# Side-chain changes in a minibinder against a Roadblock/LAMTOR2 protein

The starting design was a 91-residue minibinder set against a Roadblock/LAMTOR2 domain-containing protein from Candidatus Lokiarchaeota. Its fourth strand paired with a target strand, and its sheet covered the neighboring target helix.

Target sequence: MSLNESDAQELSAYLANITSNTELDALALVSREGMRLAFSAVPGYKINPDSLCAMGAVLLQSGEESVAKIGFNKLIEVVLRGKKSFMVISSAGRFFLIGASQVIQDLGKTVTVFRYYAGKIAEIYP

Starting design: DKSFGFSSVSNPKVVEALLDFIERLLKKNGIELSGITIEELRKMDISILINEELIVLVFYDKEKGSFNQTKLPKKIIKELRKEMEKLLKEQ

Predicted starting complex, target first:
Amino acid sequence: MSLNESDAQELSAYLANITSNTELDALALVSREGMRLAFSAVPGYKINPDSLCAMGAVLLQSGEESVAKIGFNKLIEVVLRGKKSFMVISSAGRFFLIGASQVIQDLGKTVTVFRYYAGKIAEIYP
Amino acid sequence: DKSFGFSSVSNPKVVEALLDFIERLLKKNGIELSGITIEELRKMDISILINEELIVLVFYDKEKGSFNQTKLPKKIIKELRKEMEKLLKEQ
């Protein structure tokens, strides 16, 4: 799936709002097929954007399969928390959102902001 | 609710002038944009998103149907905002 210009303009504002309200180093929007549709990162970011997207897609898919296998509710997000870093991966309708940070200041707020905007995207792009 | 919290600038003449200014500021401060060059940016559809704390470049790739965005470094936001305001008033 690809984005037309109108969708790109609307989605860019959502991604900018996420980065404005969090301390994420990188943020990506990915199609369900694994195609990177959007990417935002701090200057000098060294992680390959396609590698980040591939890792996030695998983790989300594995989480979805796991909760389905045990009869839990549909998965909405995966959080990987390290000692000083984290990733957040959320379904967003037909897309995924993937965020990463090398600092942890307020992970709870970050997840809340991520979930809010992933929900907004899902409303428009089911 | 708040129209996404950003204002958008996409006038080609204003964007071109801002890219010239951005390139100079980035070079002066030894900063590189992630994943794209200024030369590549000049060939793309570019919008600039603005709020009180951030200026974000958004560059859309029509062939791929994708976009990248980069948040401009805090070091250059103050100077860039002043230049942008000047250019927008000349509209």

Binder Gly65, Phe67 and Gln69 made backbone hydrogen bonds to the target, while binder Leu49, Val58 and Tyr60 lay along the helix. All structures and binding effects here, however plausible, were computed rather than measured. Each trial altered the template, meaning the best binder so far.

## Trial 1: Phe67→Glu

Binder Phe67 sat among target Leu3, Ala8, Leu11, Ser12, Leu15 and Ala38. In the prediction, the glutamate mutant looked like a large step backward. It could not be placed reliably, plausibly because burying a charge in this mostly nonpolar pocket is costly.

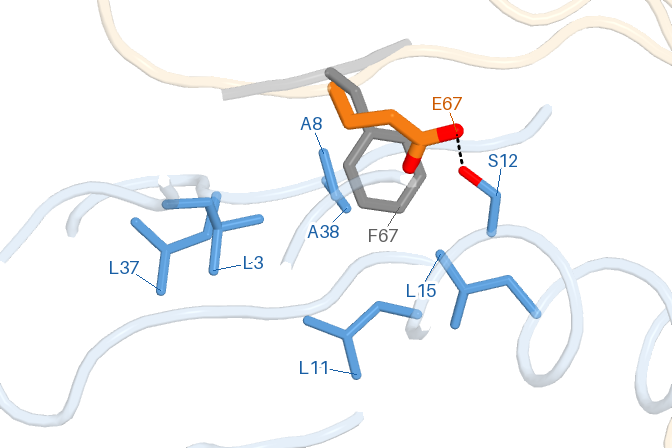
Phe67→Glu, with the old side chain gray, the new one orange, and target residues including Leu11, Leu15 and Ala38 blue. The close-ups each come from a single predicted structure, whose polar contacts are dashed; some don't hold up in repeat predictions, and the text doesn't count them.

## Trial 2: Val58→Thr/Tyr60→Phe/Asn68→Gln

Binder Val58 touched target Ser12, Tyr60 hydrogen-bonded to the backbone of target Leu3 and Glu5, and Asn68 bonded to target Arg36. With these changes, binding was predicted to be severely compromised. No dependable arrangement emerged to show which of the conservative replacements mattered.

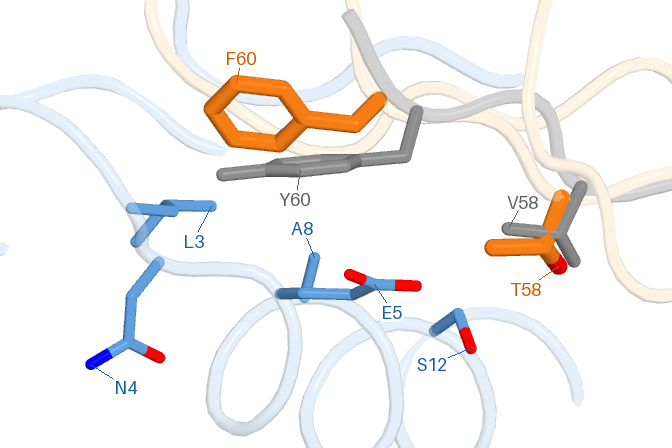
Tyr60→Phe and Val58→Thr, overlaid on the template's pose, with target Leu3, Glu5 and Ser12.

## Trial 3: Val58→Arg/Tyr60→Arg

Together, these binder positions covered target Asn4, Glu5, Ala8 and Ser12. The prediction flagged the double arginine as probably looser than the template. Its placement was uncertain; two long, charged chains may fit poorly between sheet and helix.

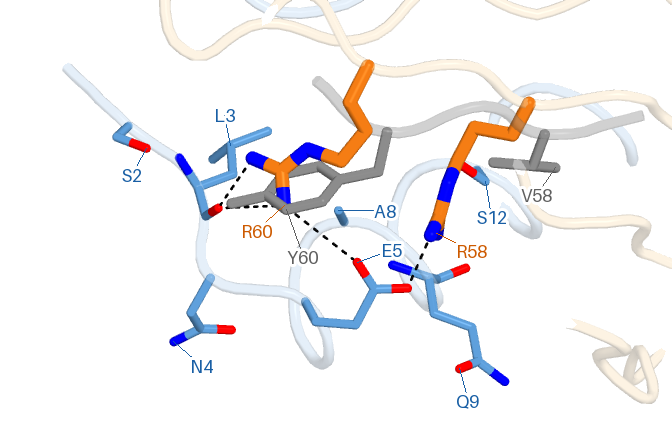
Val58→Arg/Tyr60→Arg with target Glu5, Ala8, Gln9 and Ser12.

## Trial 4: Phe4→Ser/Phe67→Tyr/Gln69→Met

Binder Phe4 contacted target Tyr14 and Asn17, Phe67 filled the pocket, and Gln69 met target Phe39 and Ser40. Predicted binding was impaired, and the new contacts were unresolved. Burying a tyrosine hydroxyl was one possible cost among several.

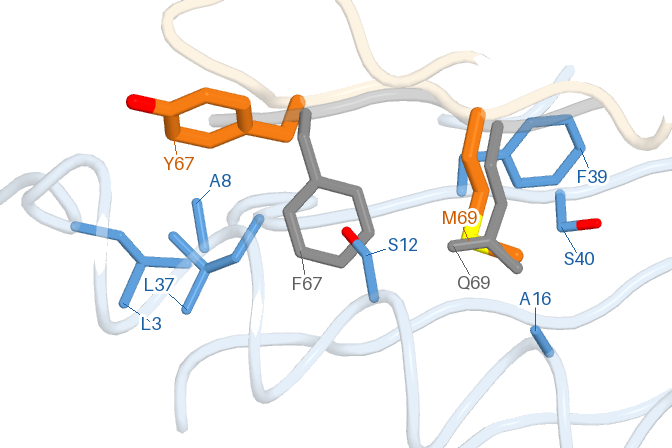
Phe67→Tyr and Gln69→Met with target Ala8, Ser12, Phe39 and Ser40.

## Trial 5: Val58→Thr/Tyr60→Glu

Binder Val58 rested on target Ser12, and the Tyr60 ring on target Asn4, Glu5 and Ala8. According to the prediction, this variant bound worse than the template. It had no trustworthy pose, though replacing a ring with an acid beside target Glu5 could have contributed.

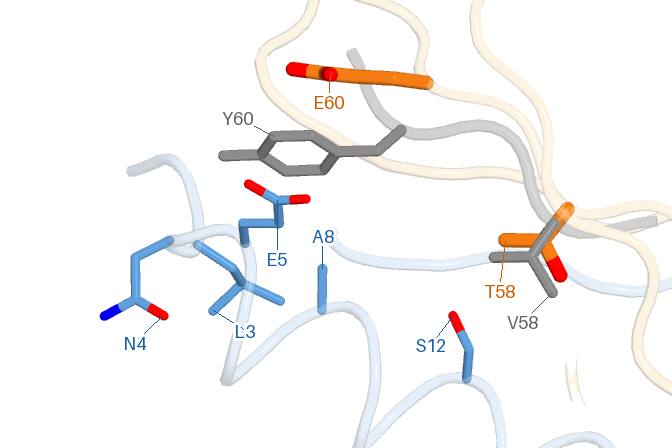
Val58→Thr/Tyr60→Glu with target Asn4, Glu5, Ala8 and Ser12.

## Trial 6: Phe6→Tyr/Leu54→Met/Phe67→Leu

Binder Phe6 touched target Ala16 and Asn17, Leu54 touched target Ser20, and Phe67 occupied the pocket. The modelled mutant looked like a step backward, with no settled position. Leucine may have underfilled the pocket, but its effect was not isolated.

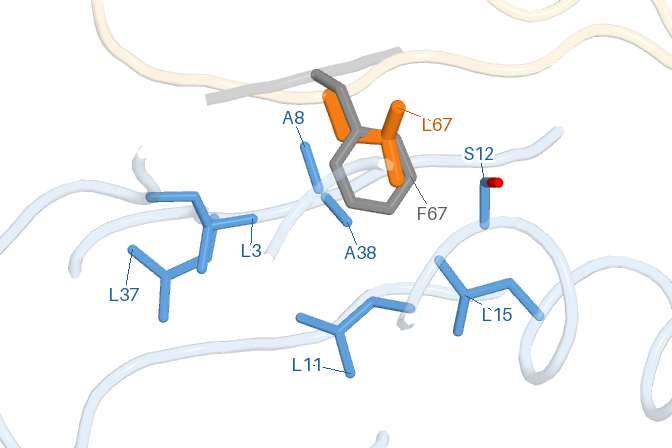
Phe67→Leu with target Leu3, Leu11, Leu15 and Ala38.

## Trial 7: Pro73→Ala

Binder Pro73 lay in a loop without lasting target contact. With alanine there, binding was expected to be compromised, and the complex was poorly defined. Contacts did not explain this; proline may have stiffened the loop following the pairing strand.

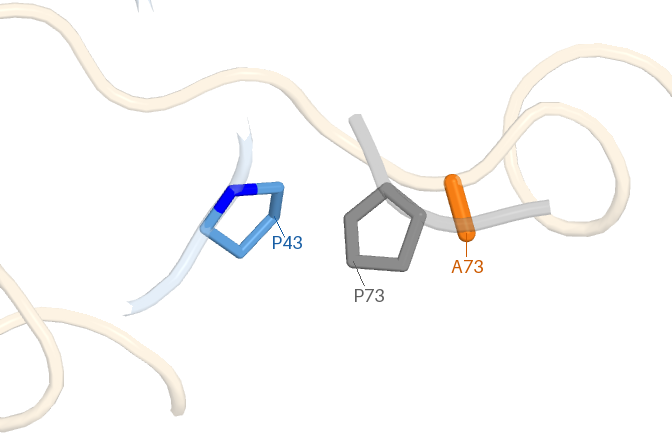
Pro73→Ala, overlaid on the template's pose, with target Pro43.

## Trial 8: Tyr60→Phe

This change removed the hydroxyl from binder Tyr60, which bonded to the backbone of target Leu3 and Glu5. The prediction marked it as probably indistinguishable from the template, which remained the starting design. Phe60 lay against target Leu3, Asn4, Glu5 and Ala8, suggesting that the ring sufficed. The loss in trial 2 therefore probably involved its other changes.

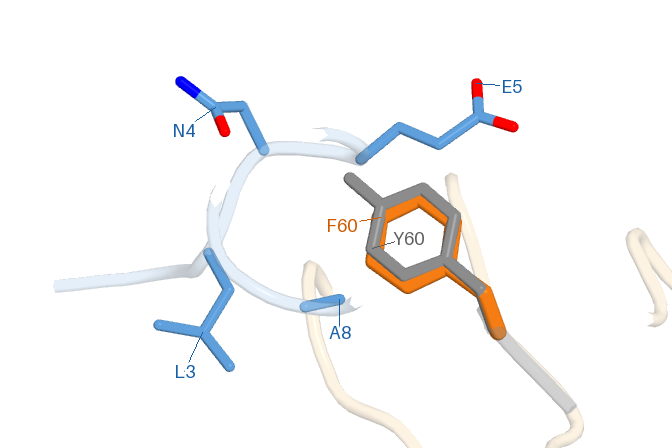
Tyr60→Phe with target Leu3, Asn4, Glu5 and Ala8.

## Trial 9: Ser10→Arg/Gln69→Phe

Binder Ser10 had no regular target partner, while Gln69 paired with target Phe39 and touched Ser40. Predicted binding improved, and the variant became the template. Phe69 kept the strand pairing and reached target Leu15, Ala16 and Thr19, whereas Arg10 only grazed target Gln9. Broader nonpolar packing may have helped, although neither change was tested alone.

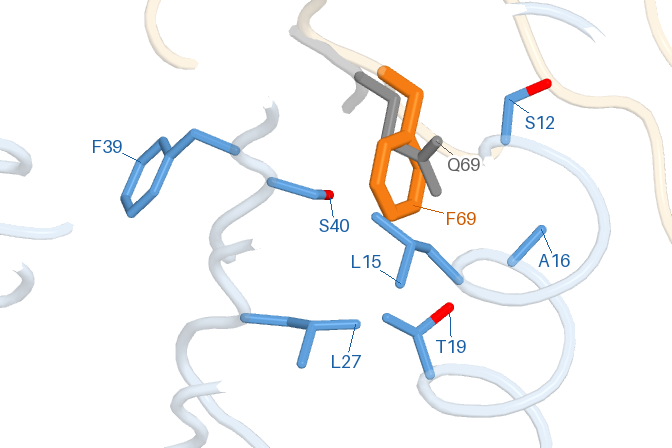
Gln69→Phe with target Leu15, Ala16, Thr19 and Phe39.

## Trial 10: Asp1→Ile

Binder Asp1 only brushed target Tyr116. According to the prediction, the isoleucine variant bound better, and it was carried forward. Ile1 settled against that tyrosine. In this pose, the nonpolar contact apparently outweighed hydrogen bonds lost to target Gln9 and Ala41.

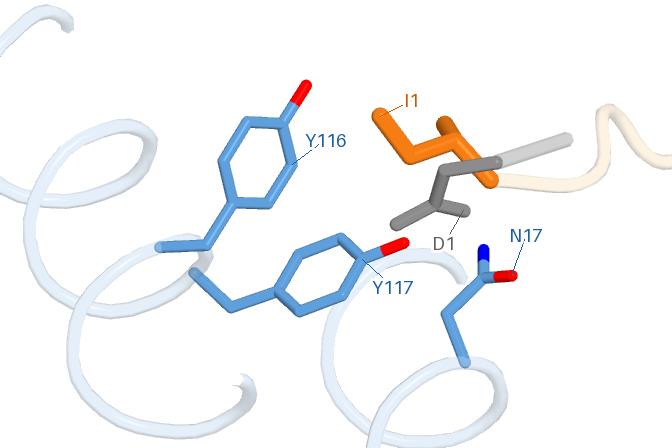
Asp1→Ile with target Asn17, Tyr116 and Tyr117.

## Trial 11: Phe4→Asp/Glu32→Ser/Val56→Leu

In the template, these binder residues skimmed target Asn17, Pro43 and Ala16, respectively. The modelled mutant looked like an improvement and was kept. Leu56 pressed against target Ala16, Asp4 remained marginal, and Ser32 made no lasting contact. Binder Phe6 and Asn51 also gained contacts with target Ser20. A closer fit along the helix was a plausible cause, despite contacts lost at target Thr19.

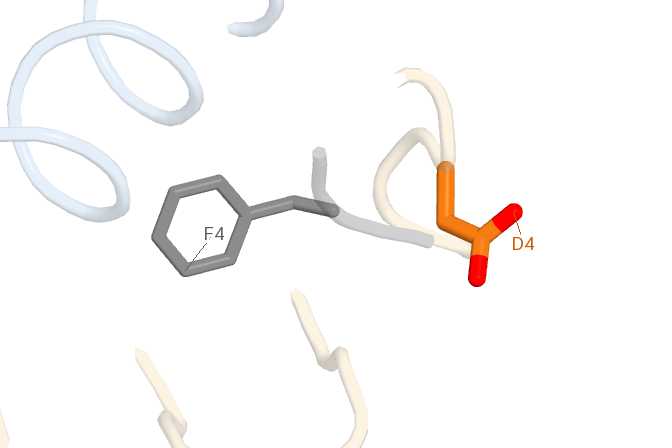
Phe4→Asp, with the old binder overlaid on the new pose and no target residue near enough to draw.

## Trial 12: Ser8→Arg/Glu53→Lys/Lys75→Glu

None of these binder residues consistently touched the target. With the changes, binding was predicted to improve, and all three entered the template. Arg8 hydrogen-bonded to target Ser12 and the Gln9 backbone, Lys53 reached the backbone of target Ser20, and Glu75 stayed out of contact. The reach of the long basic chains may have explained the gain.

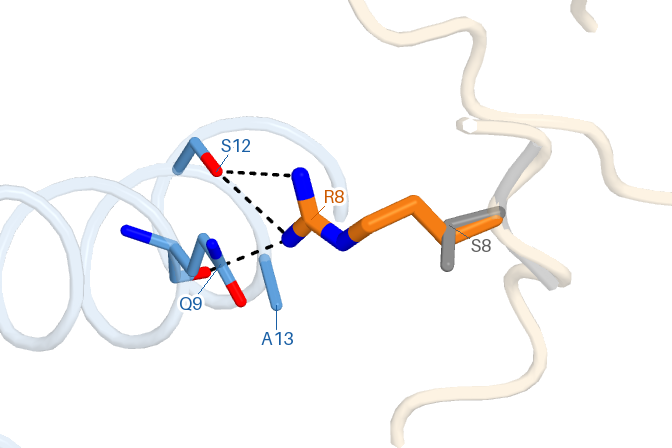
Ser8→Arg with target Gln9, Ser12 and Ala13.

## Trial 13: Phe6→Asn/Phe67→Ile

Binder Phe6 covered target Ala16, Asn17 and Ser20, while Phe67 still filled the pocket. The prediction flagged this pair as probably looser than the template. Asn6 bonded to target Ala13 and Asn17. Ile67 kept the strand pairing but lost target Leu11, Ser12 and Leu15, suggesting that a shorter, branched chain could not span the pocket.

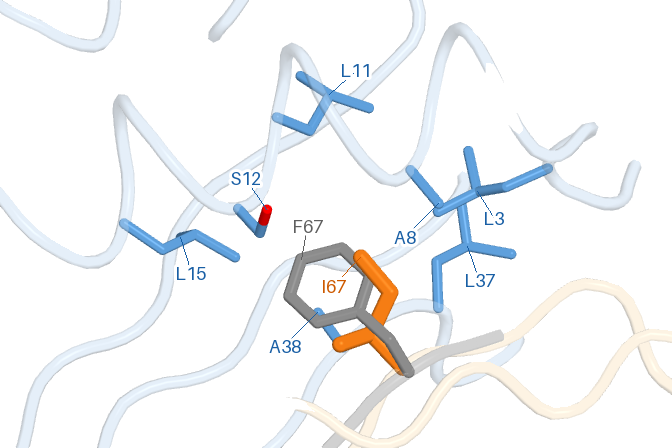
Phe67→Ile with target Ala8, Leu11, Leu15 and Ala38.

## Trial 14: Asp4→Leu/Phe67→Trp

Binder Asp4 grazed target Asn17 and Tyr117, whereas Phe67 was enclosed between the target's helix and strand. Computed binding was greatly impaired, and no reliable complex emerged. Tryptophan may have been too bulky, though Leu4 could have contributed.

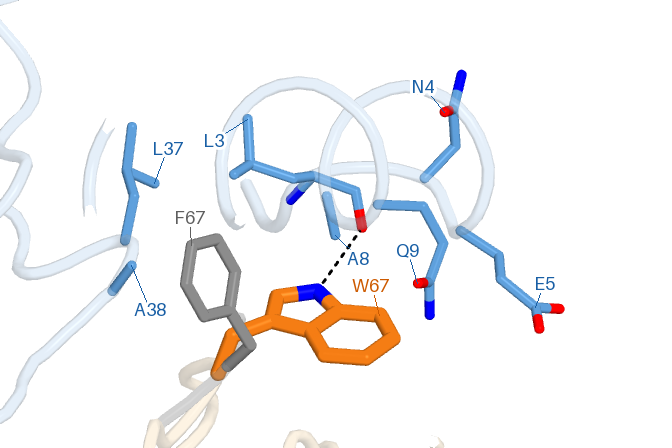
Phe67→Trp with target Leu3, Ala8, Leu37 and Ala38.

## Trial 15: Ile1→Asp/Ile55→Gly

Binder Ile1 lay against target Thr112 and Tyr116; Ile55 had no persistent target contact. According to the prediction, the variant bound better, and it became the template.

Neither new residue engaged the target, but the pose shifted. Binder Phe6 moved from target Ala16, Asn17 and Ser20 to Gln9, Arg8 gained a hydrogen bond to target Gln9, and Ser32 met target Pro43. The benefit was probably indirect, and the earlier advantage of Ile1 may have depended on the old pose.

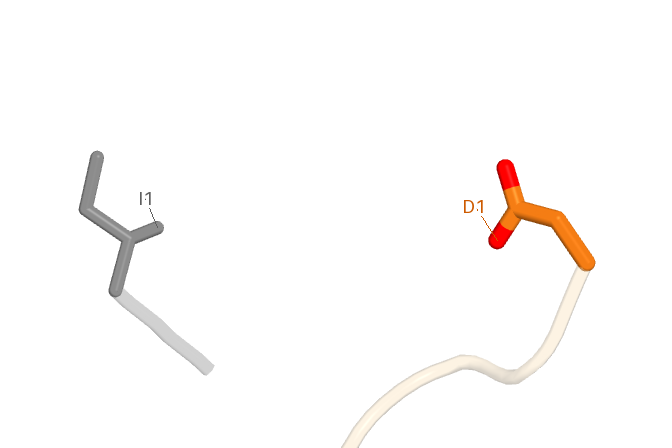
Ile1→Asp, with the old binder overlaid on the new pose and no target residue within drawing range.

## Trial 16: Arg8→Lys/Ser47→Tyr

Binder Arg8 formed a salt bridge with target Glu5 and bonded to Gln9, while binder Ser47 hydrogen-bonded to the same glutamate. The modelled mutant looked like a wash and was not kept. Lys8 preserved the salt bridge and Tyr47 only brushed the glutamate, so retaining the charge pair may have been enough.

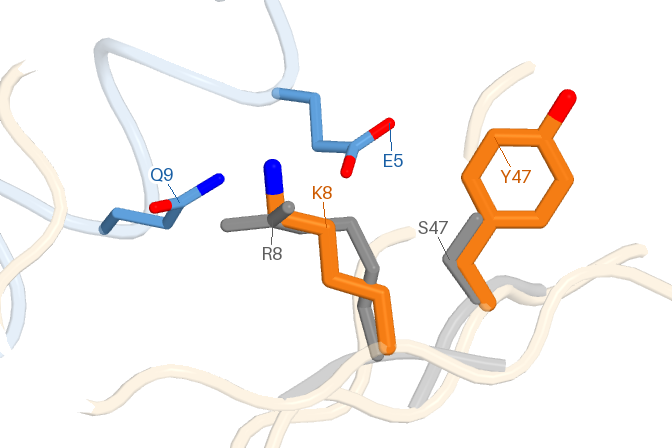
Arg8→Lys/Ser47→Tyr with target Glu5 and Gln9.

## Trial 17: Phe6→Ala

Binder Phe6 now rested on target Gln9. With alanine, predicted binding was essentially untouched, and the template stood. Ala6 scarcely reached that glutamine, suggesting that the ring contributed little in this pose.

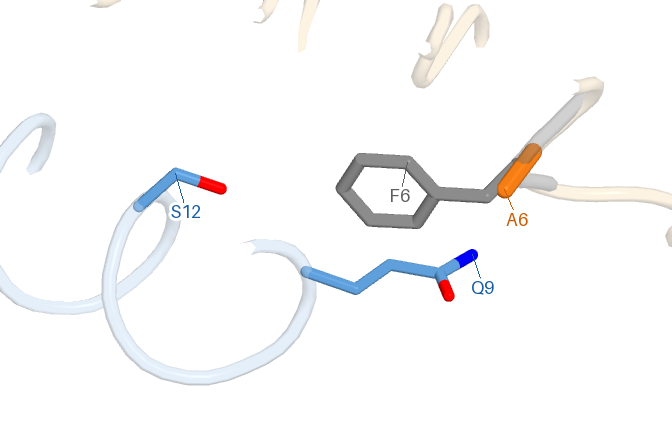
Phe6→Ala with target Gln9 and Ser12.

## Trial 18: Leu56→Ala/Phe69→Gln

Binder Leu56 touched target Ser12 and Ala16, and Phe69 contacted target Leu15, Ala16, Thr19, Phe39 and Ser40. The prediction marked the pair as probably indistinguishable from the template, which was retained. Nonpolar packing shrank, but Gln69 hydrogen-bonded to target Ser12, Ser40 and Ala41, and binder Ser32 and Ser34 bonded to the target loop around Gly44. These polar contacts may have compensated.

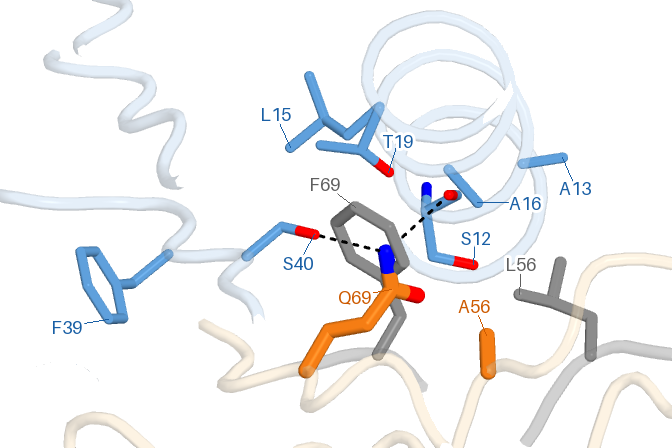
Leu56→Ala/Phe69→Gln with target Ser12, Ala16, Phe39 and Ser40.

## The resulting design and the target's preferences

The best design came from trial 15 and was predicted to bind far better than the start. It carried Phe4→Asp/Ser8→Arg/Ser10→Arg/Glu32→Ser/Glu53→Lys/Ile55→Gly/Val56→Leu/Gln69→Phe/Lys75→Glu, with Asp1 restored.

Final design: DKSDGFSRVRNPKVVEALLDFIERLLKKNGISLSGITIEELRKMDISILINEKLGLLVFYDKEKGSFNFTKLPKEIIKELRKEMEKLLKEQ

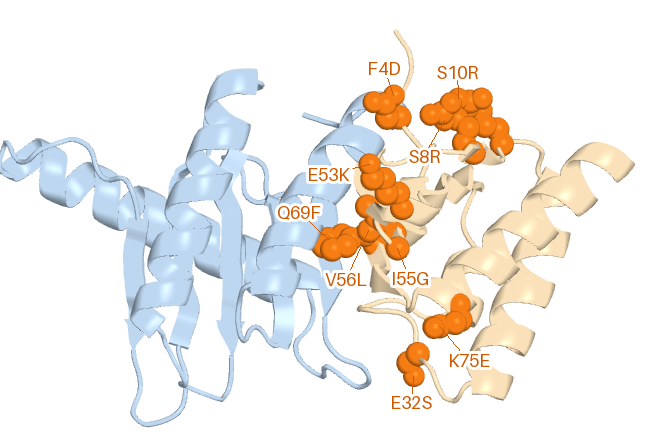
The final complex, with the target pale blue, the binder pale orange, and side chains differing from the start as orange spheres.

The predictions favored a binder strand paired with target Leu37 and Phe39, presenting phenylalanine at position 67 to the adjacent pocket. Every variant replacing that ring fared worse, although only glutamate was tried alone. Binder position 60 accepted either tyrosine or phenylalanine. Binder Leu56 and Phe69 suited the surface around target Ala16, but alanine and glutamine together served about as well. At the rim, the favored design placed basic binder residues 8 and 10 beside target Glu5, while binder Phe6 was dispensable.

The predictions disfavored variants with charge at binder positions 60 or 67, or polar replacements for Val58, though most of that evidence came from combined changes. They also favored keeping binder Pro73, despite its lack of direct target contact.